Student: The target is a protein from an Actinomycetota bacterium, annotated as an iron-only hydrogenase system regulator, or possibly one domain of it.

Target sequence: MTSKSHLTARALVLASGPDNPAAAEVVSKTLSQFVYELIELQRIDLGGRTIIALLIAHDPAHFEAIRLDLEKMGPETNLDIAILEIED

Starting nanobody, numbered sequentially along the chain: QVQLQESGGGLVQAGGSLRLSCAASGSTFGINQMGWYRQAPGKLRELVAAIAISGNTAYADSVKGRFTISRDNAKNTVYLQMNSLKAEDTAVYYCNAIRHIDLYQTTYWGQGTQVTVSS

Predicted complex (target, then binder):
């Protein structure tokens, strides 16, 4: 399958925090501000915490903006959020 | 549950312009991304441009500076302004919409509109 011309970068978004039914919505709403495509999703509730991992395709030029927006939302929502670029 | 209707395609001379429109109807809540793809005969469908509900955009390199995507969120409608058209832009252009429910995405496609650029 040929990759899409501007969604050639991949990133792993990791979020965790105390059990919070709104955690997924916060992550989704933040990401929805950008053009991206979901590749894979894992969600686990473990030890009183919610753990979310998303693999997304995104525009390489937007990585820093995505990272900054995710980092801003973490403290407001009691979530630890990180994003990592994934190399081929 | 989402219907997409493209319009605005047709025949145009090289160097000319066209404006495509795509309106989403039905259960349109949660549509956070819309875009345009194109497919020429014998080729794979490729992204042309996409726009998030925020207004953030992405473009294929081959159309940057010539095409502009925009959206009217109140009408759930996306537009593609195509300027300085070239023969290689000839293709069927498909609108898409991506609905976000929680962390999941559902993608909807229109039926396509033909754009033909003559030299």
């Amino acid at each position: 399958m040929t990759s899409k011309s501007h969604l050639t970068a991949r990133a792993l978004v990791l979020a965790s925090g105390p059990d919070n039914p709104a955690a997924a919505e916060v992550v989704s709403k933040t990401l929805s501000q950008f053009v991206y495509e979901l590749i894979e999703l894992q969600r686990i509730d473990l030890g009183g915490r919610t753990i979310i991992a998303l693999l997304i395709a995104h525009d390489p030029a937007h990585f820093e903006a995505i990272r900054l927006d995710l980092e801003k939302m973490g403290p407001e929502t009691n979530l630890d959020i990180a994003i990592l670029e994934i190399e081929d | 549950q989402v219907q997409l209707q493209e319009s605005g395609g047709g025949l145009v001379q090289a160097g000319g312009s066209l404006r495509l429109s795509c309106a989403a109807s039905g259960s349109t809540f949660g549509i956070n991304q819309m875009g345009w793809y194109r497919q020429a005969p014998g080729k794979l469908r490729e992204l042309v441009a996409a726009i998030a509900i925020s207004g953030n955009t992405a473009y294929a390199d081959s159309v940057k500076g010539r095409f502009t995507i925009s959206r009217d969120n109140a009408k759930n409608t996306v537009y593609l302004q195509m300027n300085s058209l070239k023969a290689e832009d000839t293709a069927v252009y498909y609108c898409n919409a991506i609905r976000h429910i929680d962390l999941y995405q559902t993608t909807y496609w229109g039926q396509g509109t033909q754009v033909t650029v003559s030299s």

Where is the site?

Tutor: It spans the target's N-terminal tail, the helix from Ala24 to Gln33, the Phe34 to Tyr36 loop and neighbouring strands. All structures and effects here are computed, not measured, and each effect rests on a model's assessment of the interface.

Student: Say we engineer p.Gln33Asp into the binder's CDR1. Gain, loss or no real change in binding?

Tutor: A large predicted loss. The binder's Gln33 lies against target Val35 and hydrogen-bonds to the Tyr36 backbone. Aspartate, shorter and charged, probably cannot do both, and the model finds no reliable placement.

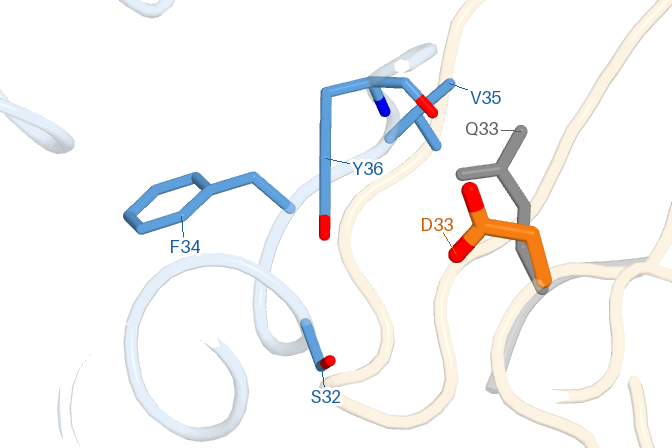
p.Gln33Asp overlaid on the parent pose near target Val35 and Tyr36, with the old side chain gray, the new one orange and target residues blue. Here and below, any dashes link polar atoms that lie close in one sampled model; the text counts only contacts that most of the models share.

Student: Suppose we swap in p.Asp102Asn and p.Tyr104Glu, both in CDR3. Is that an upgrade?

Tutor: More of a wash, as predicted. Asn102 keeps the backbone hydrogen bond to target Ser28 but gives up the salt bridge with Arg43, and Glu104 loses tyrosine's contact with target Leu41. Neither lost contact seems essential.

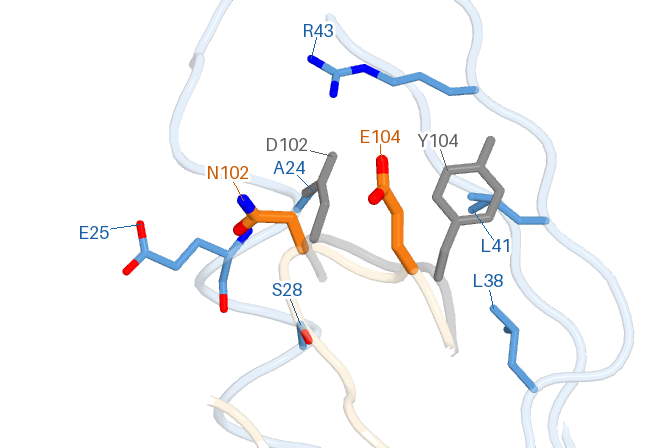
p.Asp102Asn and p.Tyr104Glu near target Ser28, Leu41 and Arg43.

Student: Where does p.Asn56Thr with p.Leu103Lys stand against the parent sequence?

Tutor: Far behind, with no dependable predicted complex. Asn56 in CDR2 normally hydrogen-bonds to the target's Gln33 backbone, while Leu103 in CDR3 fills a largely hydrophobic pocket of target Ala24, Val27, Ser28, Leu41, Ile52 and Leu54. Burying a charge there is probably costly, though either substitution could be responsible.

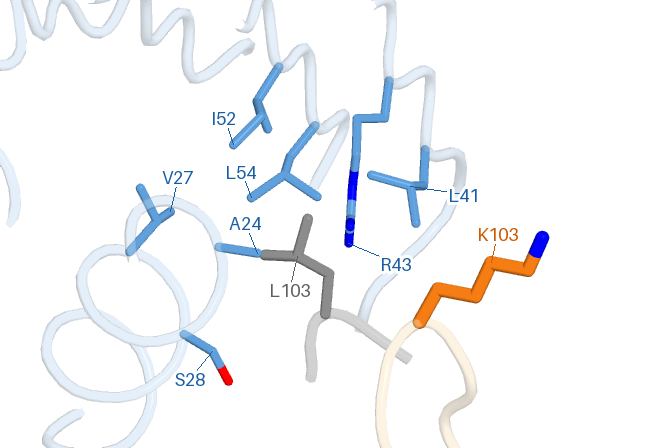
p.Leu103Lys overlaid on the parent pose among target Val27, Leu41, Ile52 and Leu54.

Student: Does the CDR2 combination p.Ala50Asp, p.Ser54Leu and p.Tyr59Lys lose affinity?

Tutor: Yes, predicted affinity falls sharply, and the placement becomes uncertain. Aspartate brings charge where Ala50 meets target Val35, and leucine lacks the hydroxyl with which Ser54 can bond to target Gln33. Tyr59 bonds to target His6 through its backbone, so its role is less clear.

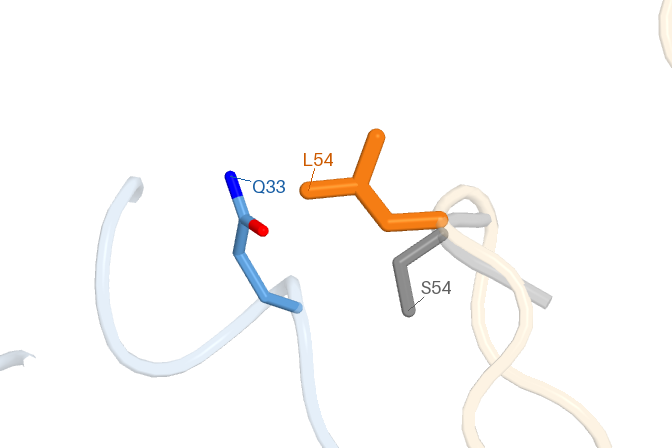
p.Ser54Leu overlaid on the parent pose beside target Gln33.

Student: Does p.Ile53Val with p.Thr57Leu and p.Leu103Met outperform the parent sequence?

Tutor: No, it is predicted to underperform badly, without a settled pose. Ile53 only grazes target Ser32, and Thr57 target Val35 and His62. Flexible methionine may fill the pocket less well than branched leucine, but that substitution is not isolated.

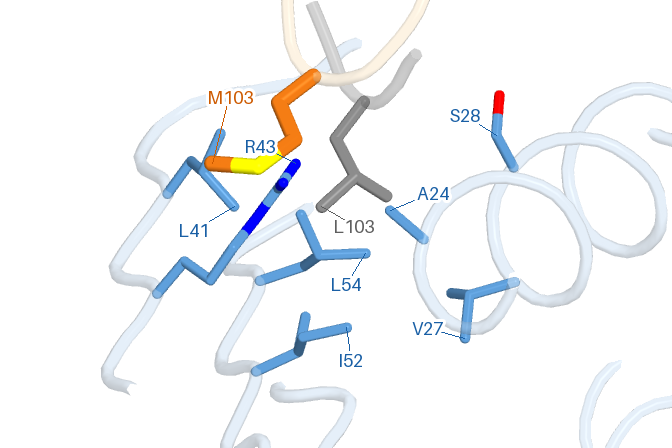
p.Leu103Met overlaid on the parent pose among target Val27, Leu41, Ile52 and Leu54.

Student: Say we introduce p.Gln33Gly, p.Ser54Asn and p.Tyr59Trp. Gain, loss or no real change?

Tutor: A large predicted loss, with no trustworthy pose. Glycine removes the side chain that reaches target Val35 and Tyr36, while the other substitutions may disturb the bonds to target Gln33 and His6. Their shares cannot be separated.

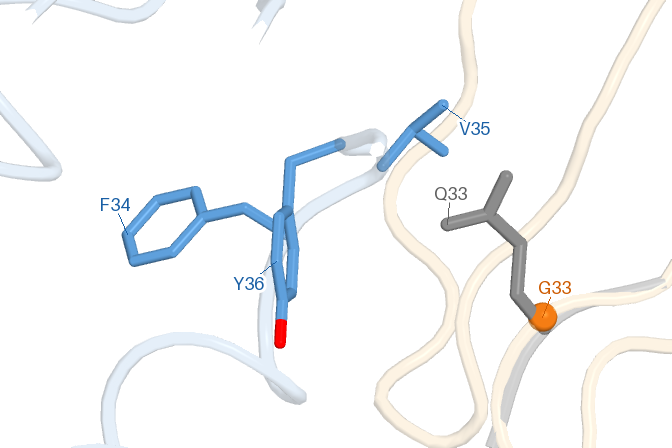
p.Gln33Gly overlaid on the parent pose near target Phe34, Val35 and Tyr36.

Student: Would p.Thr57Tyr alone be an upgrade?

Tutor: Yes, a predicted upgrade, and it becomes the parent sequence. Tyrosine still only brushes target Val35 and His62, and now Asp59. Elsewhere, the binder's Gln105 gains contact with target Tyr36 and a hydrogen bond to its backbone, so the benefit may be indirect.

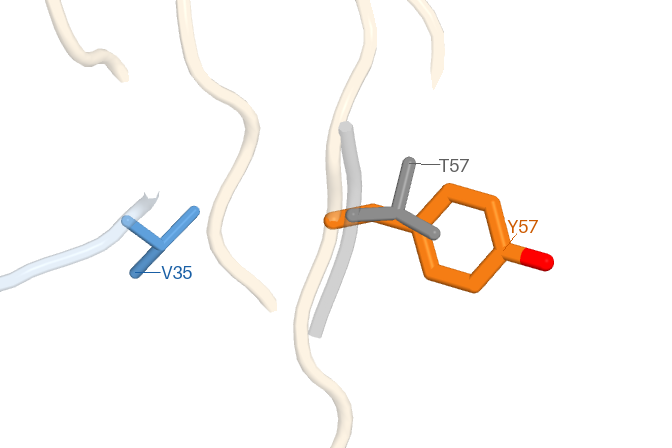
p.Thr57Tyr beside target Val35.

Student: Where does p.Asn56Val stand against this parent sequence?

Tutor: Far behind in predicted binding, with no credible placement. Valine cannot make asparagine's hydrogen bond to the target's Gln33 backbone, and presumably offers too little in exchange.

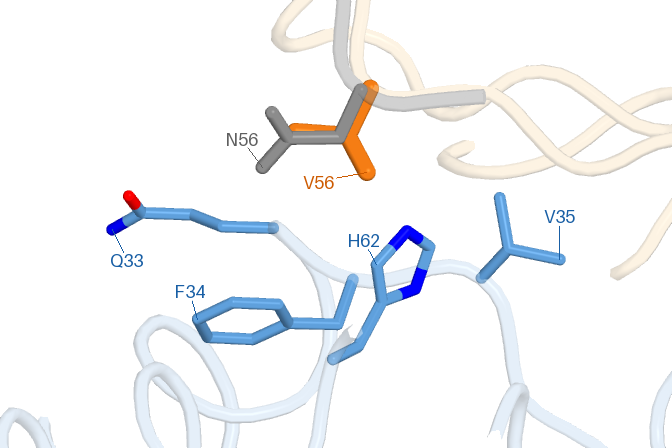
p.Asn56Val overlaid near target Gln33, Phe34, Val35 and His62.

Student: Does p.His100Thr, in CDR3, lose affinity?

Tutor: No, predicted affinity is about preserved, and the parent sequence stays. Histidine hydrogen-bonds to target Ser32 and rests against Tyr36, whereas threonine only skims them and Ser28. The binder's Gln105 trades its bond to the Tyr36 backbone for another to that residue. Histidine appears dispensable.

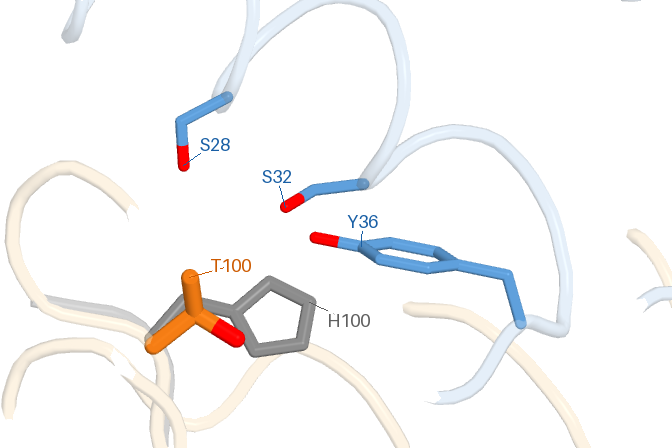
p.His100Thr near target Ser28, Ser32 and Tyr36.

Student: Does p.Ile53Glu with p.Tyr57Glu outperform the parent sequence?

Tutor: No, it is predicted to do much worse. Glu53 makes no lasting contact and Glu57 only faint ones. The binder's His100 loses target Ser32, and Asp102 loses its Arg43 salt bridge and sits near the like-charged target Glu25. The added acids may unsettle the wider interface.

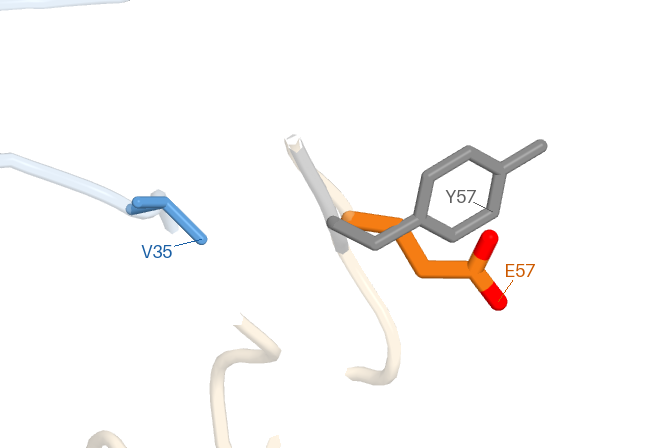
p.Tyr57Glu beside target Val35.

Student: Say we combine p.Asn56Tyr, p.Tyr59Leu and p.Tyr104Glu. Gain, loss or no real change?

Tutor: A predicted gain, and all three carry forward. Tyr56 exchanges the hydrogen bond to target Gln33 for contact with Phe34, His62 and Ala65. Position 59 has no stable contact before or after, Glu104 loosens the hold on target Leu41, and the binder's Ala58 loses Val35. The new aromatic packing is a plausible cause, though not isolated.

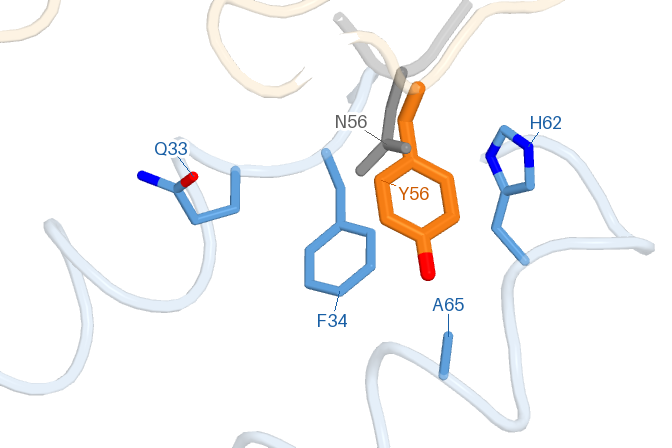
p.Asn56Tyr near target Gln33, Phe34, His62 and Ala65.

Student: Suppose we swap in p.Ile51Val. An upgrade?

Tutor: No, a predicted wash, so it is not kept. Both residues sit at the fringe of target Val35 in the model, where removing one carbon apparently matters little.

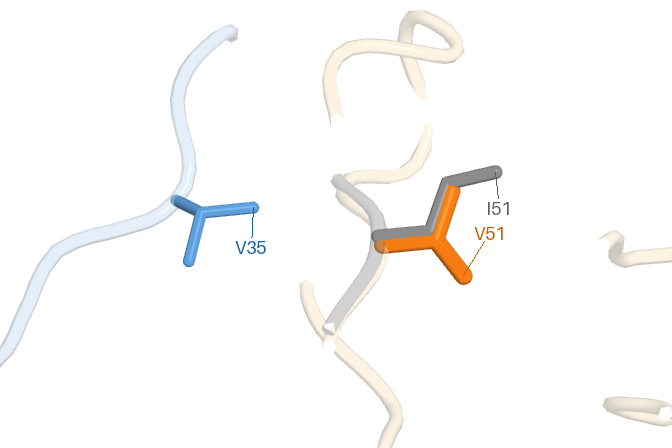
p.Ile51Val beside target Val35.

Student: Where does p.Tyr56Ile with p.His100Asp stand?

Tutor: Ahead in predicted binding, making it the parent sequence. Ile56 keeps target Phe34 but releases His62 and Ala65. Asp100 trades histidine's Ser32 bond for hydrogen bonds to target Ser28 and Tyr36, whose hydroxyls suit a carboxylate. The binder's Asp102 and Gln105 also gain contacts, while a few others disappear. Neither substitution can take sole credit.

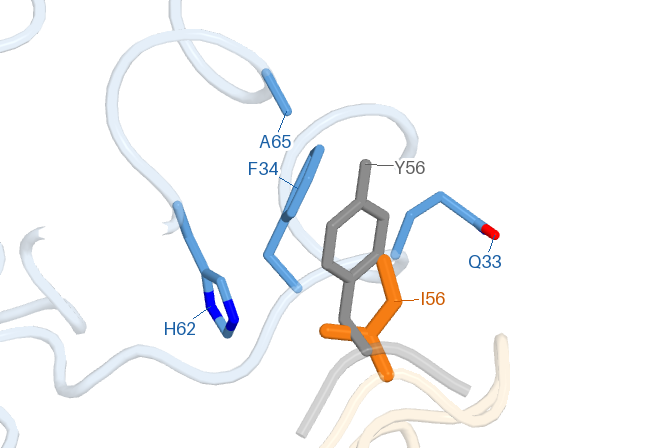
p.Tyr56Ile near target Phe34, His62 and Ala65.

Student: Does p.Ala58Leu lose affinity?

Tutor: No, predicted affinity holds about steady, and alanine stays. Leucine turns light contacts with target His6, Leu7 and Val35 into firmer ones. However, the binder's Glu46 and Leu47 lose target Lys4, and Leu103 loses Ile52, which may cancel the benefit.

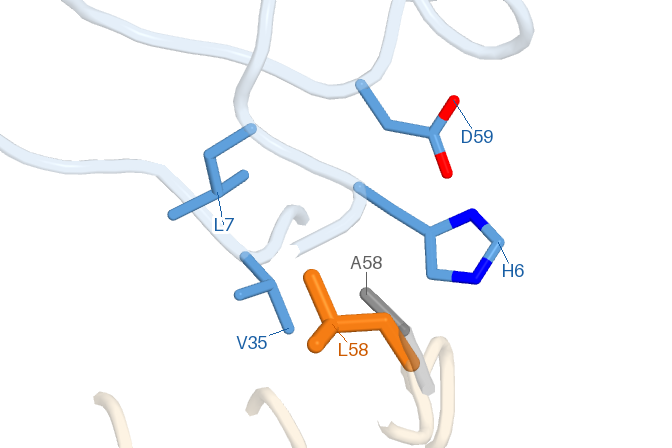
p.Ala58Leu near target His6, Leu7, Val35 and Asp59.

Student: Does p.Tyr57Ala with p.Leu59Tyr outperform the parent sequence?

Tutor: No, they are predicted to perform alike, so neither substitution is kept. Ala57 brushes target Val35 and His62 as tyrosine does, Tyr59 regains the backbone bond to His6, and the binder's Ala58 regains Val35. The ring at 57 seems unnecessary in this combination.

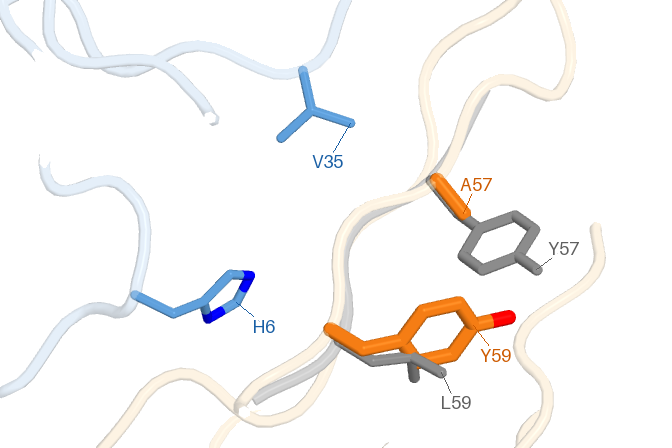
p.Tyr57Ala and p.Leu59Tyr near target His6 and Val35.

Student: Say we engineer in p.Ser54Tyr and p.Leu103Phe. Gain, loss or no real change?

Tutor: A large predicted loss. Tyr54 still touches target Gln33 but loses the hydrogen bond to its backbone. Phe103 reaches target Leu31 and Leu38 instead of Leu41 and Ile52, and the binder's Gln105 loses its Tyr36 bond. Either ring may be too bulky for its site.

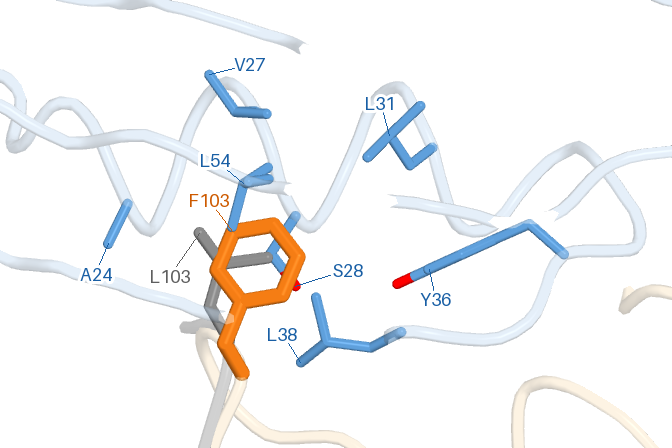
p.Leu103Phe among target Val27, Leu31, Leu38 and Leu54.

Student: Would p.Ala50Pro, p.Leu59Asp and p.Leu103Pro together be an upgrade?

Tutor: No, a steep predicted downgrade, with a shifted pose. Pro50 keeps target Val35 and Asp59 forms a salt bridge with Lys4, but Pro103 abandons the pocket and merely grazes Arg43. The binder's Ile56 also loses target Phe34. The vacated pocket is a likely contributor.

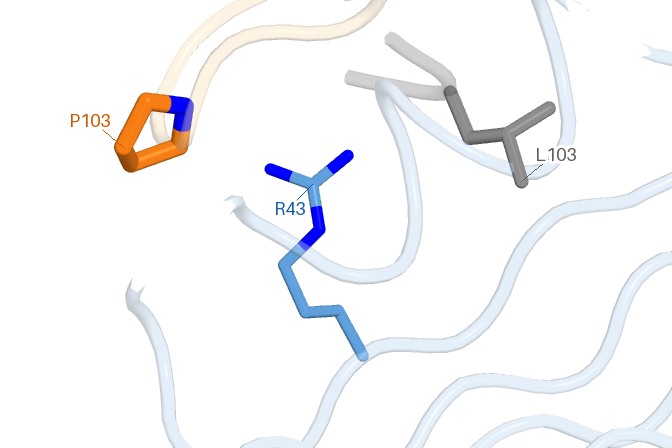
p.Leu103Pro near target Arg43, with the old binder laid onto the new pose.

Student: Which design comes out best overall?

Tutor: The one with p.Asn56Ile, p.Thr57Tyr, p.Tyr59Leu, p.His100Asp and p.Tyr104Glu relative to the start. It is predicted to bind far better, with a confidently modelled interface.

Final sequence: QVQLQESGGGLVQAGGSLRLSCAASGSTFGINQMGWYRQAPGKLRELVAAIAISGIYALADSVKGRFTISRDNAKNTVYLQMNSLKAEDTAVYYCNAIRDIDLEQTTYWGQGTQVTVSS

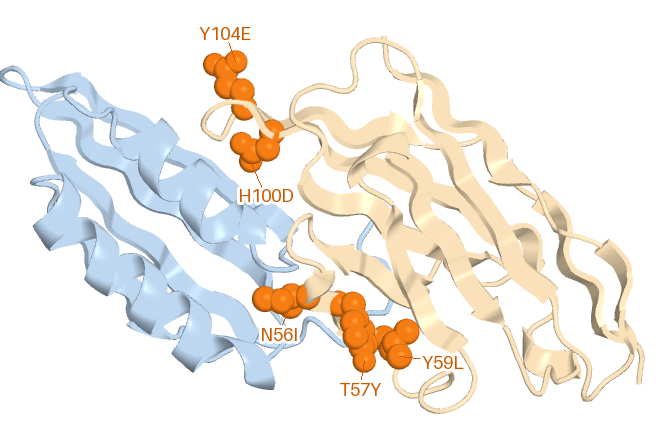
The final complex, target pale blue and binder pale orange, with side chains that differ from the start as orange spheres.

Student: What does this target want from a binder?

Tutor: The predictions favor leucine at binder position 103 for the hydrophobic pocket, glutamine at 33 for target Val35 and Tyr36, and small residues at 50 and 54, with Ser54 bonding to the target's Gln33 backbone. Every design altering these fares much worse, although only 33 is changed alone.

They also favor isoleucine or tyrosine at 56 against target Phe34, and aspartate at 100 facing Ser28 and Tyr36, each seen only in combination. Gln105 adds a bond to target Tyr36, and framework residues hold the target's tail. Positions 51, 58, 59, 102 and 104 tolerate some change.

They argue against aspartate at 33, paired glutamates at 53 and 57, and valine at 56, whose contrast with isoleucine the contacts do not explain. Extra contacts elsewhere do not appear to make up for disturbing the main anchors.